# Recognition of a YhbY family protein by an antibody Fv

A surface that mixes hydrocarbon side chains with carboxylates and amides poses a double problem: a binder must cover the nonpolar groups while compensating the polar ones for the water they lose. Such a site, formed from helices and loops of a YhbY family RNA-binding protein from Erysipelothrix, was the target of the antibody Fv examined here. All structures and effects described below were computed rather than measured, and remain plausible but untested predictions.

The target sequence, possibly one domain of the protein, was: MLSNADKKKLRSIAHEEKAIVQIGKNGITDTVLESFENALLAHNLVKINLLKSAPVTTDDVAQVLVDQFSVDVISNVGRVLIVYRYNKEGRIII

The starting Fv was: VH: EVHLLESGGNLVQPGGSLRLSCAASGFLFIYAFMSWVRQAPGKGLEWVSGVSIEESNTDYADAVKGRFTITRDNSKNTLYLQMNSLRAEDTAIYYCAKFVNQPGQKLLGSWGQGTLVTVSS VL: DIQMTQSPSSLSASVGDRVTITCQASQDIGTYLAWYQQKPGKAPELRIYDADSLHTGVPSRFSGSGSGTDFTFTISSLQPEDIATYYCQQSFGSRLTFGPGTKVDIK

Computed backbone of the complex, before any changes:
């Protein structure tokens, strides 16, 4: 479980990241979930951008990712969600 | 907290039909992959069928393909299994299960208590 | 489909004993293997995933190891509440398959 200090450090690292996964007008689909898992495997810190056309909220997406992918929510501000999943082979080890 | 409750198990004759239901709560059902797994009396676990968040994206074990249909009603948070042309070897406890992703792997993280289907003359 | 086998089919051991169960896959599945515990009269429960990772809330006396085709599940000190049937399951393919199970009893 991540401390508030760990989350602050991860937010700093994520500041420079481009959005890796985008959610558009079709919302959360099988393809989007596949993109989440692929991104989490490659970059155990993932930034998600919800386009204005998205029919879901960042709260909805965060709940799905916590429930289905066992992530920690690092930031949920505006249309941008940042999540972290520990991976011993990952690029970012806290 | 995830809760899955199966119902609809009954005694049926060979060649008969039965529909199982699984009521789900405690998670966003519409965004969860769901599965049916069965266990014949005194036997091991056998995966039966699964469905993704897209209703048409289904898969079936060879033993049930063409006879069983998995569906979901997202408005009722309910998973279904329509079983047709039932055979004695379909006798089992049928479990509803929810997938969870654990680094790169789809696993059955939550299970119901099961419902018994008996196919006998 | 990927076929899974397990050994032994059953075992009896004393409280405190080290218990080892093996599982084999019909093809290389990397570390895409899970272990489930099913207590008598209950639904199965996920215990180990990715061959060696404990699921949330699982006691540390449970462990897993292996990769490729050969996998091992270990209970370091058997407790009375560990009476169950244990199943391996491959998560490599699109269709899940389970091992035939290993029944664990207390002497």
């Amino acid at each position: 479980m991540l401390s508030n200090a760990d989350k602050k450090k991860l937010r700093s690292i994520a500041h420079e990241e481009k959005a890796i996964v985008q959610i558009g007008k079709n919302g959360i689909t099988d393809t989007v979930l596949e993109s989440f898992e692929n991104a989490l495997l490659a970059h155990n810190l993932v930034k998600i951008n919800l386009l204005k056309s998205a029919p879901v909220t960042t709260d909805d997406v965060a709940q799905v990712l916590v429930d289905q992918f066992s992530v920690d929510v690092i930031s949920n501000v505006g249309r941008v969600l940042i999540v972290y999943r520990y991976n011993k082979e990952g690029r970012i080890i806290i | 907290e995830v809760h899955l409750l199966e119902s609809g198990g009954n005694l049926v004759q060979p060649g008969g039909s039965l529909r199982l239901s699984c009521a789900a709560s405690g998670f966003l059902f519409i965004y969860a992959f769901m599965s049916w797994v069965r266990q014949a009396p005194g036997k091991g676990l056998e995966w039966v069928s699964g469905v993704s968040i897209e209703e048409s994206n289904t898969d079936y074990a060879d033993a049930v393909k063409g006879r069983f249909t998995i569906t979901r009603d997202n408005s009722k948070n309910t998973l279904y299994l329509q079983m047709n042309s039932l055979r004695a070897e379909d006798t089992a406890i049928y479990y509803c299960a929810k997938f969870v992703n654990q680094p790169g792997q789809k696993l059955l993280g939550s299970w119901g208590q099961g419902t018994l289907v008996t196919v006998s003359s | 489909d990927i076929q899974m086998t397990q050994s032994p089919s059953s075992l009896s051991a004393s409280v405190g004993d080290r218990v080892t169960i093996t599982c084999q896959a019909s093809q290389d599945i990397g570390t895409y293997l899970a272990w489930y515990q099913q207590k008598p009269g209950k639904a199965p429960e996920l215990r180990i995933y990715d061959a060696d990772s404990l699921h949330t809330g699982v006691p540390s006396r449970f462990s897993g190891s292996g990769s490729g085709t050969d996998f091992t599940f270990t209970i370091s000190s058997l407790q009375p509440e560990d009476i169950a049937t244990y199943y391996c399951q491959q998560s490599f393919g699109s269709r899940l398959t389970f091992g035939p199970g290993t029944k664990v009893d207390i002497k």

Residues were numbered sequentially along each chain, without an antibody numbering scheme. Each design was compared with the parent sequence, meaning the best found up to that point.

## CDR-H2 and the surface around target D30

The first design combined heavy-chain I53W+P103E. In the parent sequence, I53 of CDR-H2 rested against target I28, T29, D30 and L33, while P103 of CDR-H3 only grazed target E37, L41 and R85. The predicted effect was strongly negative, and the Fv could no longer be placed reliably on the target. The indole may have been too large for the space that isoleucine filled, or the glutamate may have been repelled by target E37, but the two contributions could not be separated.

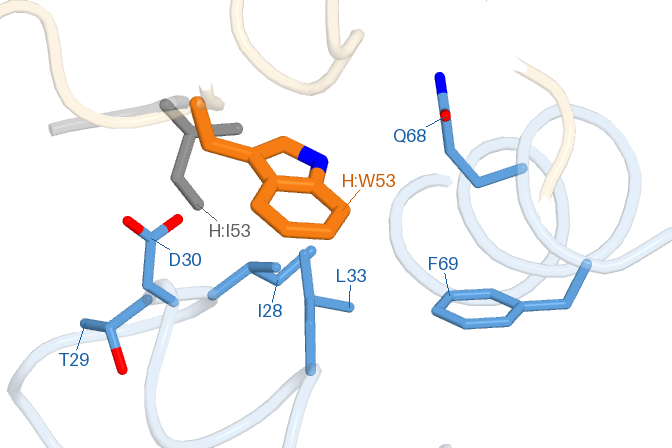
Heavy-chain I53W near target I28, T29, D30 and L33, with the old side chain in gray, the new in orange and target residues in blue. Here and below, any dashes link polar atoms that lie close in one sampled model; only those that persist from model to model count as bonds in the text.

Heavy-chain E54D shortened a residue that lay against target D30 and hydrogen-bonded to its backbone, despite their like charges. This replacement had a negative predicted effect. Aspartate remained close to D30 but lost the hydrogen bond, so it probably kept the electrostatic cost without the compensation.

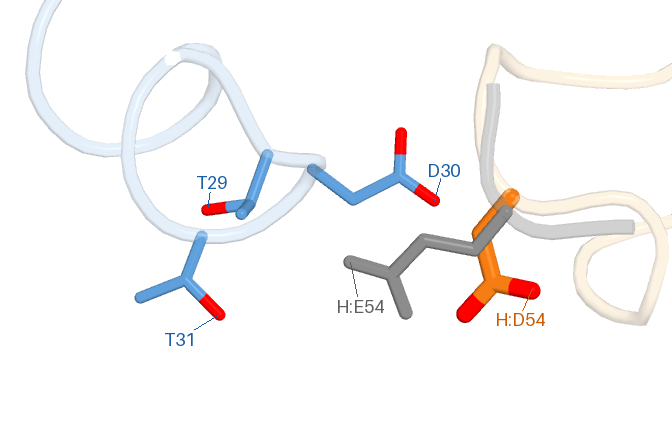
Heavy-chain E54D beside target T29, D30 and T31.

## CDR-H1, CDR-H3 and the target helices

Heavy-chain F27R put a cation in place of a CDR-H1 ring that made only marginal contact with target D67. The predicted effect was negative. Arginine found no lasting partner on the target, although heavy-chain K98 gained a salt bridge to D67. The contacts did not explain the decline; the ring may have helped to support its own loop.

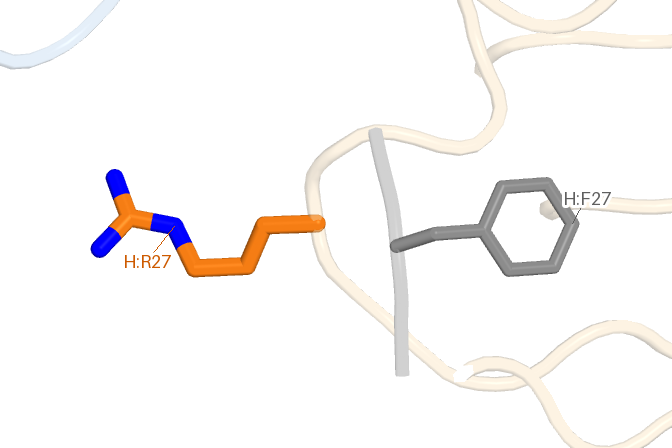
Heavy-chain F27R, with the old binder overlaid on the new pose and no target residue near enough to be drawn.

In CDR-H3, heavy-chain N101F replaced an asparagine that contacted target F69 and shared a backbone-to-backbone hydrogen bond with target Q68. Its predicted effect was positive, and the design became the parent sequence. Phenylalanine kept both interactions, leaned against Q68 and added a hydrogen bond from its backbone to target R85. Elsewhere, heavy-chain L28 reached target D60, heavy-chain P103 met target N87, and heavy-chain K98 hydrogen-bonded to the backbone of target D67. The larger nonpolar side chain probably filled the space beside F69 better and helped to seat the loop.

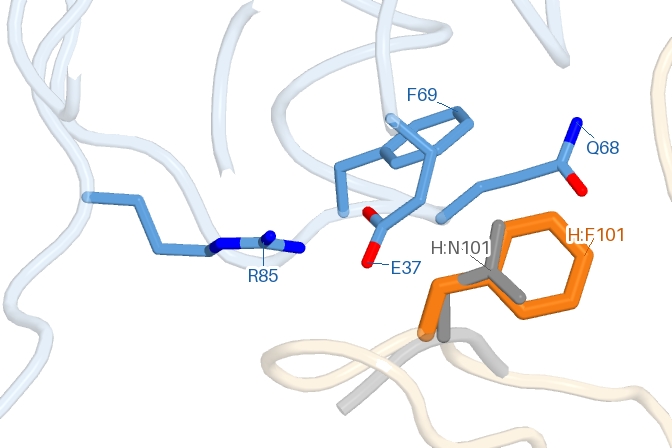
Heavy-chain N101F among target E37, Q68, F69 and R85.

Heavy-chain F33Q+F99K exchanged two rings for polar side chains. F33 of CDR-H1 had lain against target L33, whereas F99 of CDR-H3 had no persistent target contact. Together they produced a positive predicted effect, and both were carried forward. The glutamine preserved the contact with target L33 and hydrogen-bonded to target D30, while the lysine only brushed target Q68.

The bonding around target D30 was also reorganized: heavy-chain S52 and N57 lost their hydrogen bonds to it, and heavy-chain E54 now bonded through its own backbone instead of to the backbone of D30. Heavy-chain K98 formed a salt bridge with target D67. An amide beside a carboxylate offered a reasonable explanation for the gain, but neither replacement was tested alone.

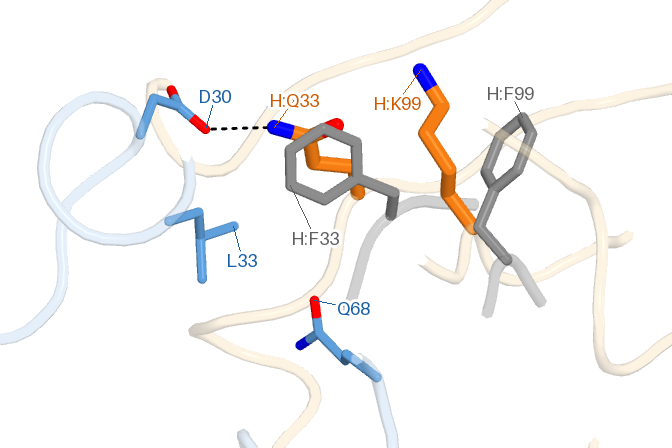
Heavy-chain F33Q+F99K with target D30, L33 and Q68.

Heavy-chain Y31G removed a CDR-H1 ring that covered target I28, V56 and V64, at a residue whose backbone hydrogen-bonded to target Q68. The predicted effect was negative and large, leaving no dependable model of the complex. Glycine presumably left this hydrophobic patch uncovered, and may also have loosened the loop.

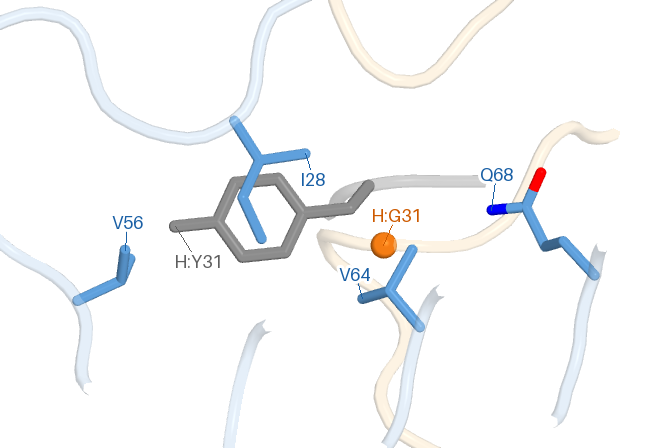
Heavy-chain Y31G with target I28, V56, V64 and Q68.

Heavy-chain F101R replaced the phenylalanine that lay on target F69 and made backbone hydrogen bonds to target Q68 and R85. A strongly negative predicted effect followed. Arginine retained the F69 and Q68 interactions and formed a salt bridge with target E34, but its backbone bonded to target S70 instead of R85. Heavy-chain Q33 lost its bond to target D30, which returned to heavy-chain S52 and N57, and the bridge from heavy-chain K98 to target D67 disappeared. The new ion pair apparently could not repay the cost of placing a charge on a nonpolar surface and disturbing other contacts.

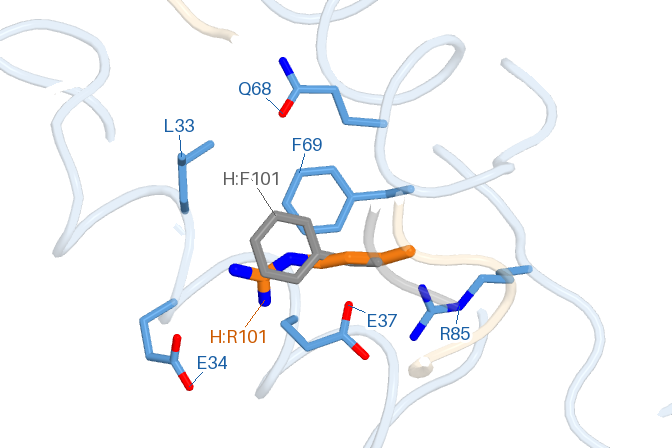
Heavy-chain F101R among target L33, E34, E37, Q68, F69 and R85.

Heavy-chain P103Y introduced an aromatic ring where proline rested on target R85. The predicted effect was neutral, and the parent sequence was retained. Tyrosine also lay against R85 and added a backbone hydrogen bond to target E37. Unlike proline it has a backbone NH to donate, but any benefit may have been offset by lost rigidity.

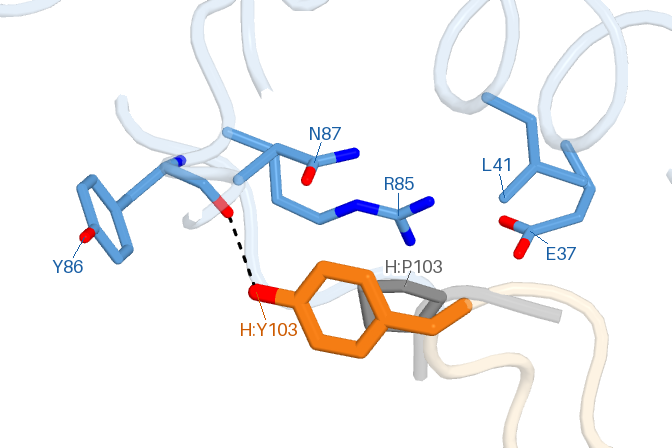
Heavy-chain P103Y near target E37, L41 and R85.

## CDR-H1 beside target Q63 and D67

Heavy-chain F27Y added a hydroxyl to the ring that now lightly touched target Q63 and D67. This left the prediction essentially unchanged, and the replacement was not kept. Tyrosine made only glancing contact with D67, and its hydroxyl gained no bond to the target.

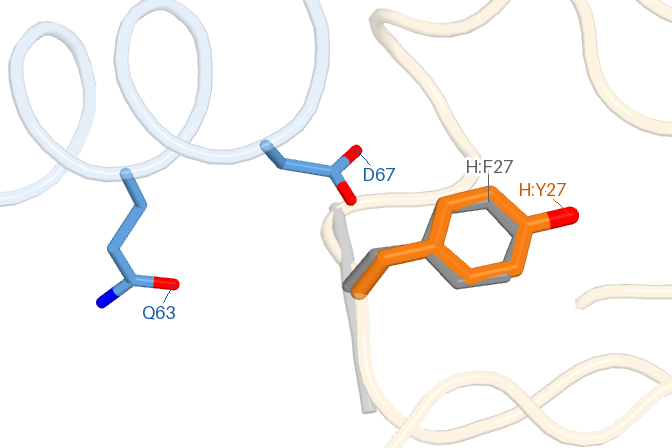
Heavy-chain F27Y beside target Q63 and D67.

Heavy-chain F27L substituted a branched aliphatic side chain for the same ring at the margin of target Q63 and D67. Here the predicted effect was strongly negative. Leucine made no sustained target contact, and heavy-chain Q33, K98 and V100 lost their respective interactions with target D30, D67 and Q68. D30 reverted to its earlier hydrogen bonds with heavy-chain S52, E54 and N57. Since tyrosine was tolerated while arginine and leucine were not, an aromatic ring here probably helped to position the binding loops, a role that hydrophobicity alone did not fill.

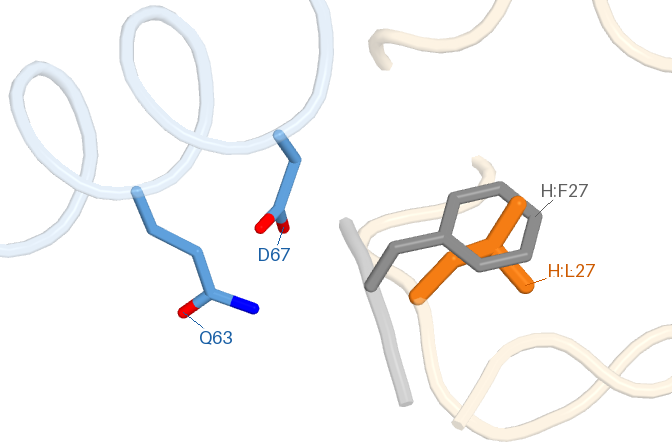
Heavy-chain F27L beside target Q63 and D67.

## The CDR-H3 tip and the edge of CDR-H2

Heavy-chain Q102L removed an amide at a position that hydrogen-bonded to target S70. The predicted effect was positive, and this design became the parent sequence. Leucine lost the bond and only skimmed target E37, S70 and R85, so the contacts did not account for the improvement. Possibly the original bond had been worth little in competition with water.

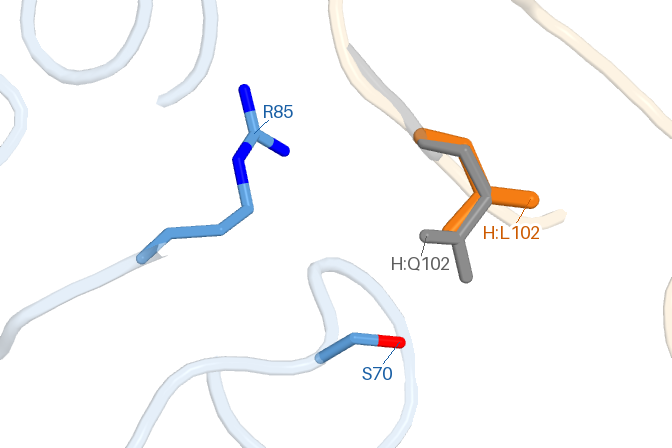
Heavy-chain Q102L near target S70 and R85.

Heavy-chain S52G+P103G placed glycines where serine had grazed target D30 and proline had rested on target R85. The pair was neutral in predicted effect and was not adopted. Heavy-chain G52 stayed at the fringe of D30, while heavy-chain G103 traded the R85 contact for a backbone hydrogen bond to target E37. Heavy-chain N57 regained its bond to D30, but the like charge of heavy-chain E54 also drew near that aspartate. These gains and losses may have cancelled.

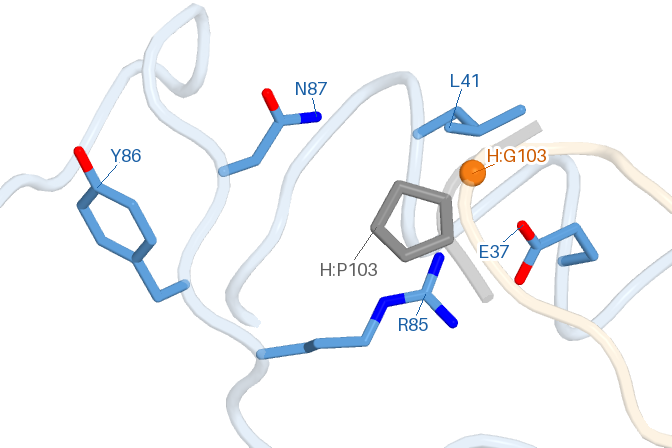
Heavy-chain P103G near target E37, L41 and R85.

Heavy-chain V100I enlarged a side chain that lay against target Q68. No appreciable change was predicted, and valine was retained. Isoleucine kept the contact, and heavy-chain F101 also met Q68, suggesting that there was room for the extra carbon but little to gain from it.

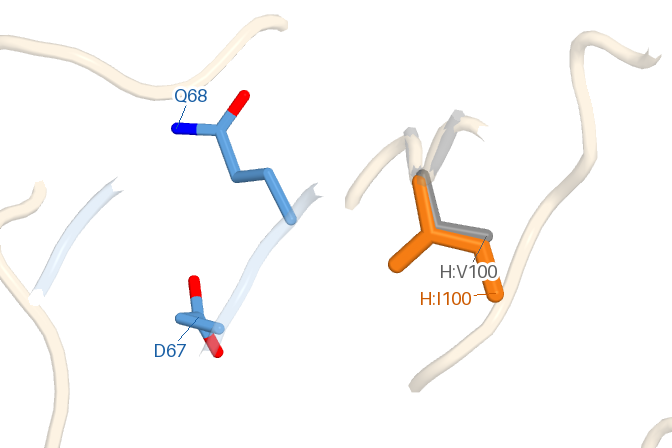
Heavy-chain V100I beside target D67 and Q68.

Heavy-chain G104L added a side chain to a residue whose backbone hydrogen-bonded to target E37. The predicted effect was negative, even though the bond survived and leucine reached target L41. The cause was not evident from the contacts; the loop may have needed a backbone conformation that glycine adopts more easily.

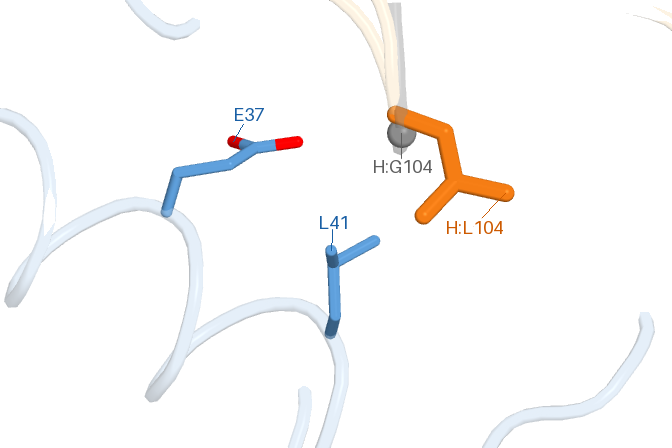
Heavy-chain G104L with target E37 and L41.

Heavy-chain P103G was then examined alone, removing the proline ring from its contact with target R85. Its predicted effect was neutral, so proline stayed. Like tyrosine, glycine formed a backbone hydrogen bond to target E37. That such different residues fared alike suggested that this side chain contributed little on balance.

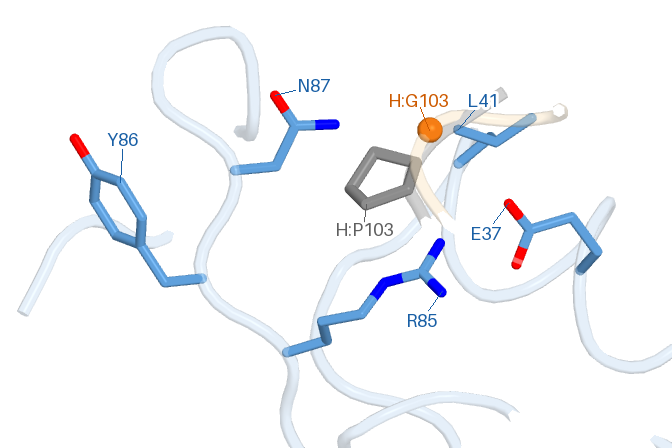
Heavy-chain P103G with target E37, L41, R85, Y86 and N87.

Heavy-chain S52G+V100I altered both the serine at the edge of target D30 and the valine against target Q68. The combination had no clear predicted effect and was not kept. Both positions maintained their contacts, heavy-chain N57 bonded to D30, and heavy-chain E54 settled against D30 with their like charges close. As in the other design containing S52G, an added hydrogen bond may have been balanced by repulsion.

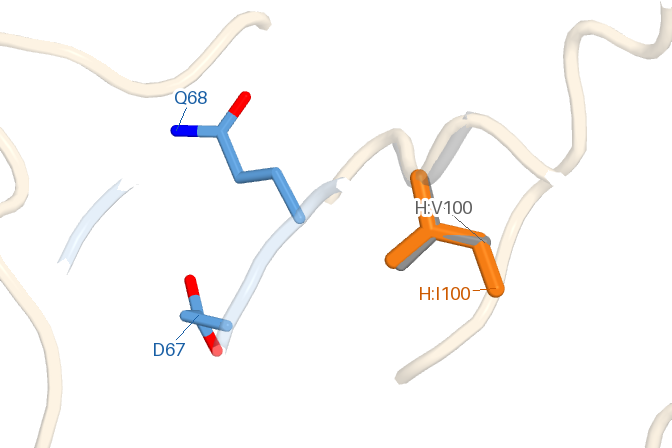
Heavy-chain V100I with target D67 and Q68.

## The interface as a whole

The best design carried heavy-chain F33Q+F99K+N101F+Q102L. Relative to the starting Fv, the predicted effect was strongly positive, and the interface was modelled with confidence.

Its sequence was: VH: EVHLLESGGNLVQPGGSLRLSCAASGFLFIYAQMSWVRQAPGKGLEWVSGVSIEESNTDYADAVKGRFTITRDNSKNTLYLQMNSLRAEDTAIYYCAKKVFLPGQKLLGSWGQGTLVTVSS VL: DIQMTQSPSSLSASVGDRVTITCQASQDIGTYLAWYQQKPGKAPELRIYDADSLHTGVPSRFSGSGSGTDFTFTISSLQPEDIATYYCQQSFGSRLTFGPGTKVDIK

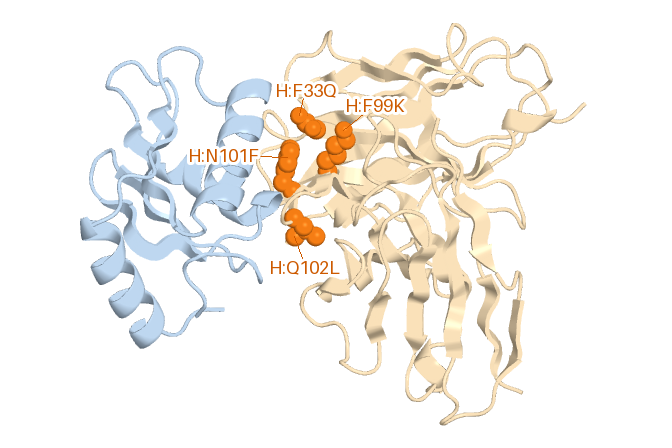
The whole final complex, with the target in pale blue, the binder in pale orange and side chains that differ from the start as orange spheres.

The predictions favored a binder that covered the target's nonpolar patches with nonpolar side chains. On the heavy chain, these were the ring of Y31 over target I28, V56 and V64, the ring of F101 against target L33 and F69, and the compact I53 beside target I28 and L33. Polar partners surrounded them: heavy-chain Q33 for target D30, heavy-chain K98 for target D67, and light-chain D52 for target K88, although the latter two were never varied. The CDR-H3 backbone added hydrogen bonds to target E37, Q68 and R85.

The models also favored heavy-chain features that direct contacts did not explain, namely an aromatic ring at position 27, leucine over glutamine at 102, and glycine over leucine at 104. Heavy-chain positions 52, 100 and 103 allowed some variation without gain. The heavy-chain changes predicted to be best avoided were loss of the ring at 27 or 31, arginine at 101, a shorter acid at 54, bulk at 104, and tryptophan at 53 combined with glutamate at 103.